# Side-chain changes in a minibinder against a HEPN AbiU2-like protein

The target was a HEPN AbiU2-like domain-containing protein from Paraburkholderia.

Target sequence: MDSAKVIAEIEAQVNAAMDEASRAIAFHESWRPMAYDEELHKRMGNSFAAGTFVVIRQALRREMLLALLRVWDDQQKSLSLRRTFEALRIPAVLDALIEKRTKDRTGSKAFDKILAEHIAGSCTDYIKKAGDLFDKYWKKGEASHVMQHLHVLRNTMLAHNQLAPQRVKGKDARDDEIEAFYRDTRTIVECLLHAVHATALDMNDTQGVYETYARFFWESVRGESTPGHPSYRAPFDSTGVEQ

Starting binder sequence: MLELDDEELADITRSNLSEGVDILKVKPYFFRDDGIDYGLVIVRYRDANGSLFIQKFIVDIGKFRVVYSL

A model of the two together, with the target as the first chain:
Amino acid sequence: MDSAKVIAEIEAQVNAAMDEASRAIAFHESWRPMAYDEELHKRMGNSFAAGTFVVIRQALRREMLLALLRVWDDQQKSLSLRRTFEALRIPAVLDALIEKRTKDRTGSKAFDKILAEHIAGSCTDYIKKAGDLFDKYWKKGEASHVMQHLHVLRNTMLAHNQLAPQRVKGKDARDDEIEAFYRDTRTIVECLLHAVHATALDMNDTQGVYETYARFFWESVRGESTPGHPSYRAPFDSTGVEQ
Amino acid sequence: MLELDDEELADITRSNLSEGVDILKVKPYFFRDDGIDYGLVIVRYRDANGSLFIQKFIVDIGKFRVVYSL
């Protein structure tokens, strides 16, 4: 086994996971007002714009879930959490990662030892935390029904002919379970970035940026009551005219 | 005890960051160990995509180089 090559693959896989997690955040925050903002729903009202609003809401949710599932996908050559954890759980691979993180030193031998022990402990702790969350969803994990549900949904979304009736909603993952899966996926990626790249991505900053973009965008959006809509009611007319 | 300013520390740490990053803040904590002057340097930066990162370095002040990424 060429440990240097395996480590380079892990580094690339963690970078790819970071990109997908960032994409999921962008879609999630763009979508969230459409799902939950009651004032936005009222502004869409009984306008012709409501049809496009629904289309966009569904598309953003779909893309968010697809981005999450790409992090977990076992069939991609460039990204696989399963392969990443299988590799990191090999003692020789973990030792090689820690050695890479702790080489090229100049300094006091006592200080170098303290820092190397800190880095080794930090790597081990982050990898364990991420691995426990991976095991929660993978295969026999306590939340594996969420992963199974999302795989079925993905296959339906991608494979499509119109064989729509095969899904039964009542046995599916609940929205709060999908939200927990989203948050746990972010945590896995954050922990892997710490362990593998010695970096902290501030995903709360990323979320805040897209939350702000979505707020300003959706605050401007409304469905106008237009003549010709079945529910149109002219705002005023004693002498003359609709608005 | 030797110290460096934020601009010097940003220059030293930049080689350990990805291309095209925008360093937003550098916060040093200077200390001496075994006769050698160090800085624990916390760097906040945005990458080319606008993502915000924090990275921590140990810098050998006298040699103007990063010796660890934490």

All structures and effects on binding were computed rather than measured, and may be mistaken.

## 1. Tyr68 to Glu

Changing the binder's Tyr68 to Glu was predicted to be severely damaging. From strand 4, the tyrosine had hydrogen-bonded to target Asp112 and rested against Leu115 and Ile119. With glutamate, the binder could not be placed reliably, probably because the change uncovered a hydrophobic surface and brought a negative charge near the aspartate. The starting design remained the current lead.

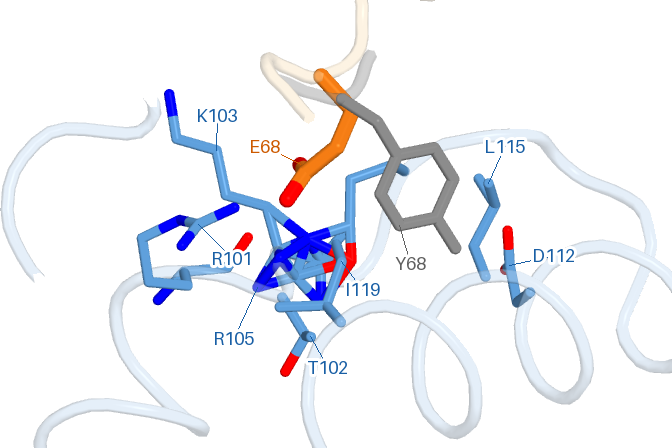
Tyr68 to Glu, with the old side chain gray, the new one orange and target residues, including Asp112, Leu115 and Ile119, blue. Dashes in these pictures mark polar contacts in a single prediction; the discussion ignores those that don't recur across predictions.

## 2. Phe31 to Tyr

The calculation strongly disfavored Phe31 to Tyr, on binder strand 1, and the change was dropped. The phenylalanine had lain against target Phe111, whereas the variant had no dependable binding mode. Only a hydroxyl was added, so the site may lack either room or a polar partner for it.

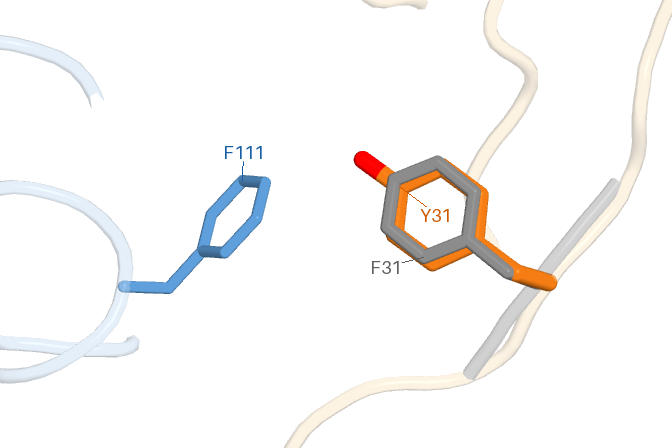
Phe31 to Tyr beside target Phe111.

## 3. Tyr38 to Glu and Leu70 to Ile

With Tyr38 to Glu and Leu70 to Ile together, the modelled interaction got much weaker, and neither was kept. Tyr38, on binder strand 2, had contacted target Phe111. The binder's terminal Leu70 had touched target Ile119 and hydrogen-bonded through its backbone to Arg101. No convincing complex emerged for the variant. Putting a charge where an aromatic ring had been looked the harsher change, but the two effects could not be separated.

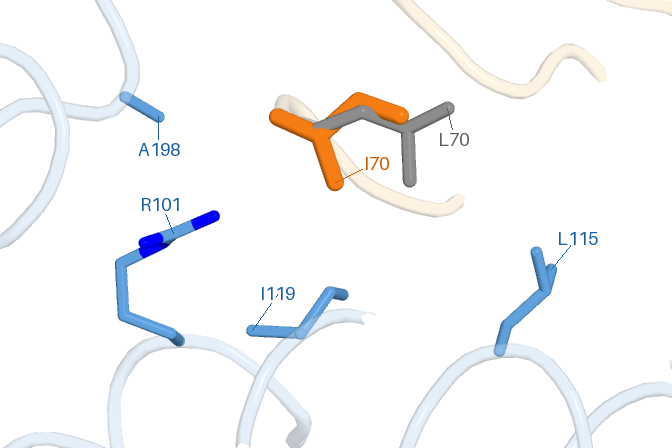
Leu70 to Ile, with the variant laid onto the earlier pose, near target Arg101, Leu115, Ile119 and Ala198.

## 4. Ile54 to Thr

Ile54 to Thr, on binder strand 3, was predicted to be advantageous, and this design became the current lead. Both residues made the same main-chain hydrogen bond with the backbone of target Ala200, so the contacts did not explain the gain.

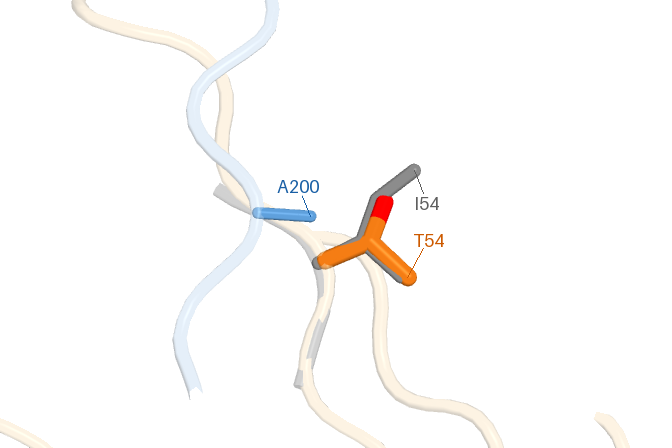
Ile54 to Thr beside target Ala200.

## 5. Tyr38 to Phe

Computed binding went up when binder Tyr38 was changed to Phe, and the change was carried forward. The ring still sat against target Thr106 and Phe111 but gave up a hydrogen bond to the Thr106 backbone, while binder Ile36 gained contact with target Gly107. That bond was apparently dispensable, perhaps because it did not repay the cost of stripping water from the hydroxyl.

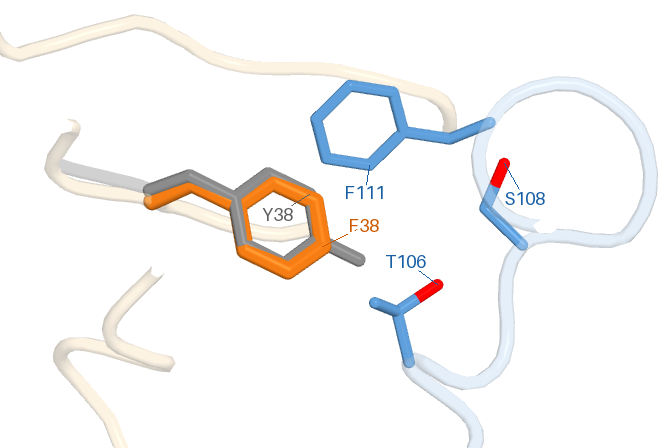
Tyr38 to Phe among target Thr106, Ser108 and Phe111.

## 6. Val67 to Pro

Val67 to Pro, on binder strand 4, was expected to reduce affinity sharply. Valine had leaned on target Arg105 and Thr106; proline held no lasting contact, and the binder shifted. Binder Phe31 and Asp33 came away from target Phe111, and Asp33 lost its hydrogen bond to target Ser108. New contacts from binder Ile36 to target Ala110 and binder Asp60 to target Phe111 did not compensate. Proline lacks an amide hydrogen and restricts the backbone, so it probably distorted the strand. Valine stayed.

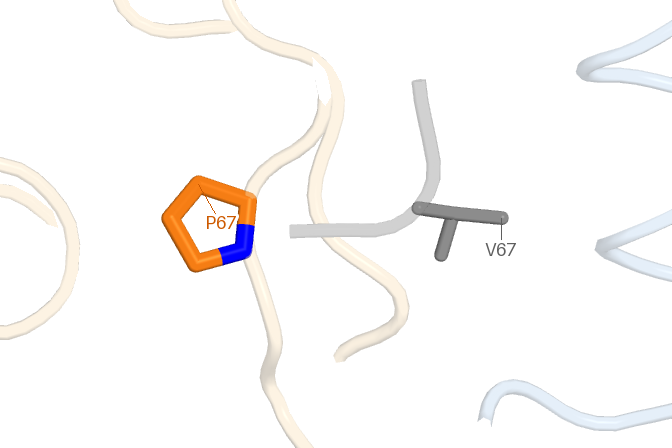
Val67 to Pro, with the old binder laid onto the new pose and no target residue near enough to draw.

## 7. Phe38 to Val

The binder change Phe38 to Val was predicted to be tolerated, with no clear gain, so the current lead kept phenylalanine. Valine still reached target Phe111, but both it and binder Tyr68 were out of contact with target Thr106. Meanwhile binder Ile36 met target Ser108, binder Gln55 met target Ala198, and the backbone of binder Thr54 bonded to target Thr199. A smaller hydrophobic side chain seemed sufficient, possibly helped by these adjustments.

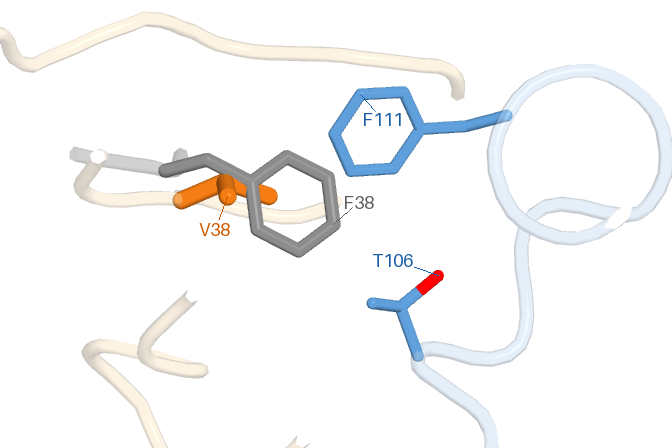
Phe38 to Val near target Thr106 and Phe111.

## 8. Leu52 to Gln

Computed binding fell steeply with Leu52 to Gln, on binder strand 3, and the change was discarded. Leucine had paired its backbone with that of target Asp202 and lain against Asp202 and Asp205. Glutamine only grazed this stretch. The salt bridges from binder Arg44 and Arg46 to those aspartates disappeared, as did the contact of binder Tyr68 with target Ile119. Despite its acidic neighbors, this position seemed to need leucine's nonpolar bulk to keep the strand seated.

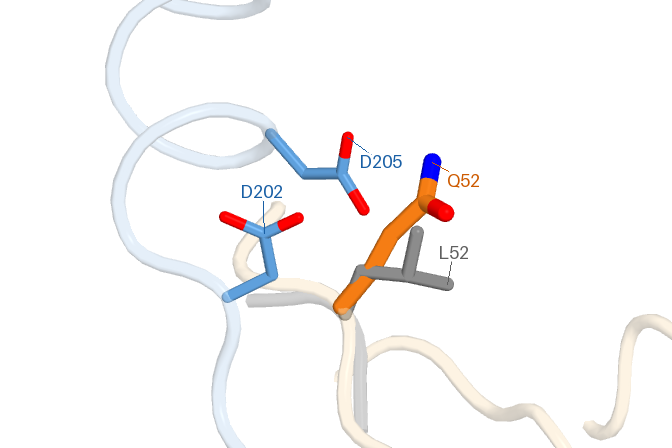
Leu52 to Gln beside target Asp202 and Asp205.

## 9. Ser51 to Arg

The modelled interaction got stronger with Ser51 to Arg, also on binder strand 3, making this the current lead. Serine had only brushed target Ser22, Leu201 and Thr206. Arginine lay along target Met18 and Leu201, formed a salt bridge with Asp19 and hydrogen-bonded to Ser22. Its long aliphatic stem and charged tip plausibly suited a hydrophobic patch with a polar rim. Binder Tyr45 also gained a hydrogen bond to target Thr199, and binder Gln55 settled against target Ala198.

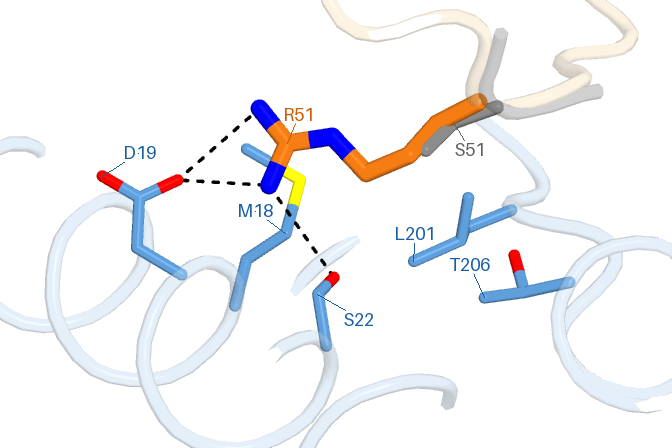
Ser51 to Arg among target Met18, Asp19, Ser22, Leu201 and Thr206.

## 10. Thr54 to Met

Changing binder Thr54 to Met left computed binding about level, and threonine was retained. Methionine preserved the backbone pairing with target Ala200 and added packing there, but the hydrogen bonds to target Thr199 from this position's backbone and from binder Tyr45 were lost. Gains and losses may have cancelled. Since such different side chains fared alike, polarity alone was unlikely to explain threonine's advantage over isoleucine.

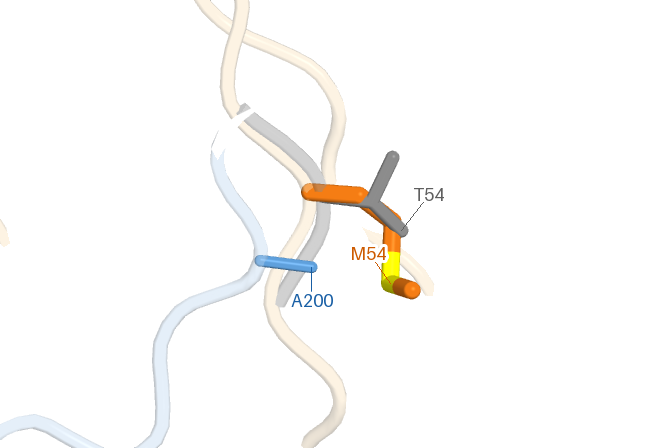
Thr54 to Met beside target Ala200.

## 11. Arg46 to Leu

Arg46 to Leu, on binder strand 2, was disfavored by the calculation and not kept. Arginine had formed a salt bridge with target Asp205, while the shorter, uncharged leucine found no stable partner. Binder Val67 also lost touch with target Asp104 and Arg105. The missing charge pair was the simplest explanation.

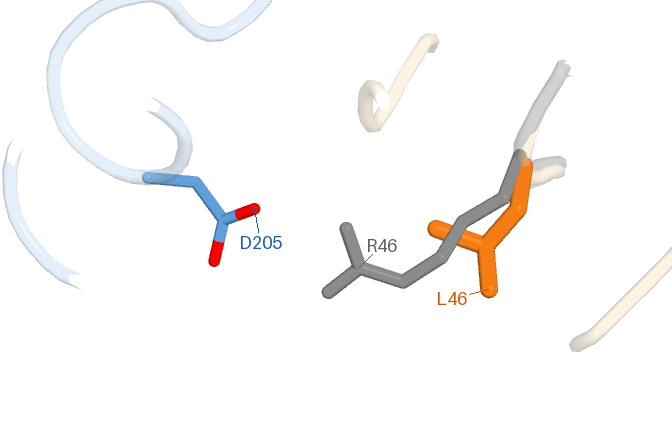
Arg46 to Leu near target Asp205.

## 12. Tyr45 to Gln

Tyr45 to Gln, on the same binder strand, was predicted to be highly damaging, so tyrosine stayed. The hydrogen bond to target Thr199 vanished, and glutamine made no persistent contact. Binder Gln55 lost its packing and hydrogen bond with target Ala198, and binder Asp33 left target Phe111. Binder Phe30, Phe31 and Phe38 picked up contacts with target Phe111, Ile114 and Ser108, respectively. Such scattered effects suggested that the ring had helped support the binding face.

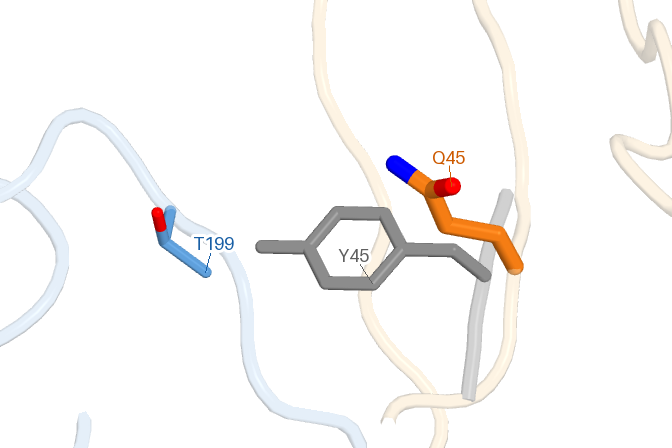
Tyr45 to Gln near target Thr199.

## 13. Tyr45 to Trp

Predicted affinity was essentially unchanged by Tyr45 to Trp in the binder, and the current lead stood. Tryptophan merely skimmed target Thr199, without the hydrogen bond, and binder Arg51 lost contact with target Leu201. Set beside the glutamine result, this implied that aromatic bulk mattered more here than the bond itself.

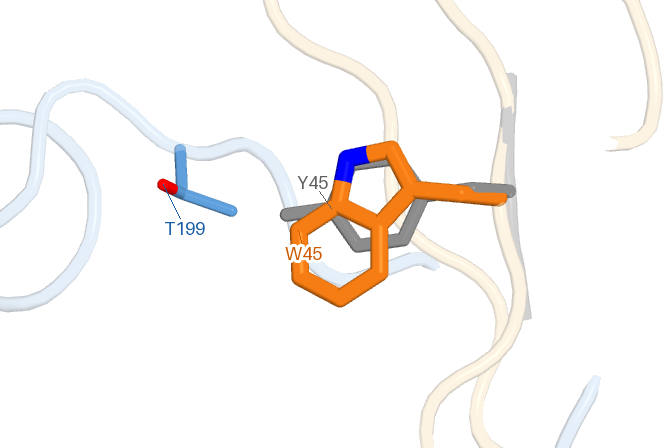
Tyr45 to Trp near target Thr199.

## 14. Arg51 to Phe

The modelled interaction became far weaker when binder Arg51 was changed to Phe, and arginine was kept. The ring contacted target Met18, Ser22, Leu201 and Thr206, but could replace neither the salt bridge to Asp19 nor the hydrogen bond to Ser22. Binder Tyr45 also lost its bond to target Thr199, and binder Val67 its contact with target Arg105. Covering the patch was apparently no substitute for engaging its polar groups.

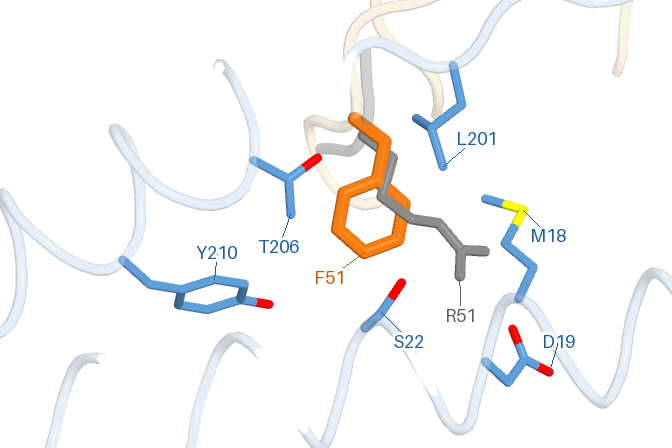
Arg51 to Phe among target Met18, Asp19, Ser22, Leu201, Thr206 and Tyr210.

## 15. Asp5 to Ser and Asp34 to Leu

Two changes in binder loops, Asp5 to Ser and Asp34 to Leu, were together expected to enhance affinity, and both were carried forward. Position 5 had no consistent target contact before or after. Asp34 had sat at the edge of target Gly107 and Ser108, whereas leucine nestled against Ser108.

Farther away, binder Arg65 gained a salt bridge to target Asp104. Binder Val67 exchanged its packing against target Arg105 and Thr106 for backbone pairing with Lys103 and Asp104, and binder Ile36 left target Gly107. Leu34 was the change at the interface, but neither was tested alone, so the credit belonged to the pair.

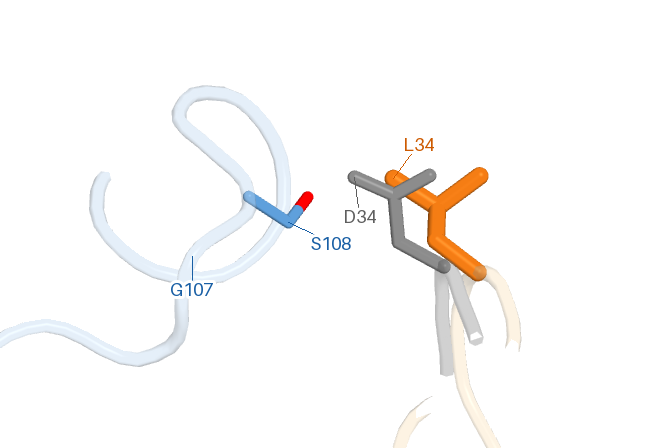
Asp34 to Leu beside target Gly107 and Ser108.

## The best design and what the predictions favored

Design 15 was the best overall, with a confidently modelled interface and much better predicted binding than the start. It carried Asp5 to Ser, Asp34 to Leu, Tyr38 to Phe, Ser51 to Arg and Ile54 to Thr.

Final binder sequence: MLELSDEELADITRSNLSEGVDILKVKPYFFRDLGIDFGLVIVRYRDANGRLFTQKFIVDIGKFRVVYSL

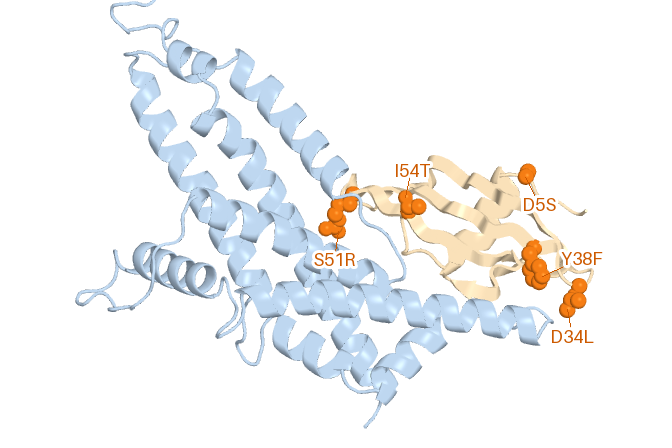
The whole final complex, with the target pale blue, the binder pale orange and side chains that differ from the start as orange spheres.

The predictions favored a binder whose strands paired with two target loops: binder Leu52 and Thr54 with target Asp202 and Ala200, and binder Val67 and Ser69 with target Lys103, Asp104 and Arg101. The target's helical surface at Phe111, Leu115 and Ile119 called for hydrophobic cover, supplied by binder Phe31, Phe or Val at 38, Ile58, Leu70 and Tyr68, which also bonded to target Asp112. Binder Phe53 covered target Met18 and Leu201. An aromatic ring was preferred at binder position 45, and either Thr or Met served at 54.

Around this core, binder arginines 44, 46, 51 and 65 met target Asp202, Asp205, Asp19 and Asp104, respectively, although only 46 and 51 were varied. The calculations argued against nonpolar replacements for those two arginines, and against tyrosine at 31, glutamine at 45 or 52, proline at 67 and glutamate at 68.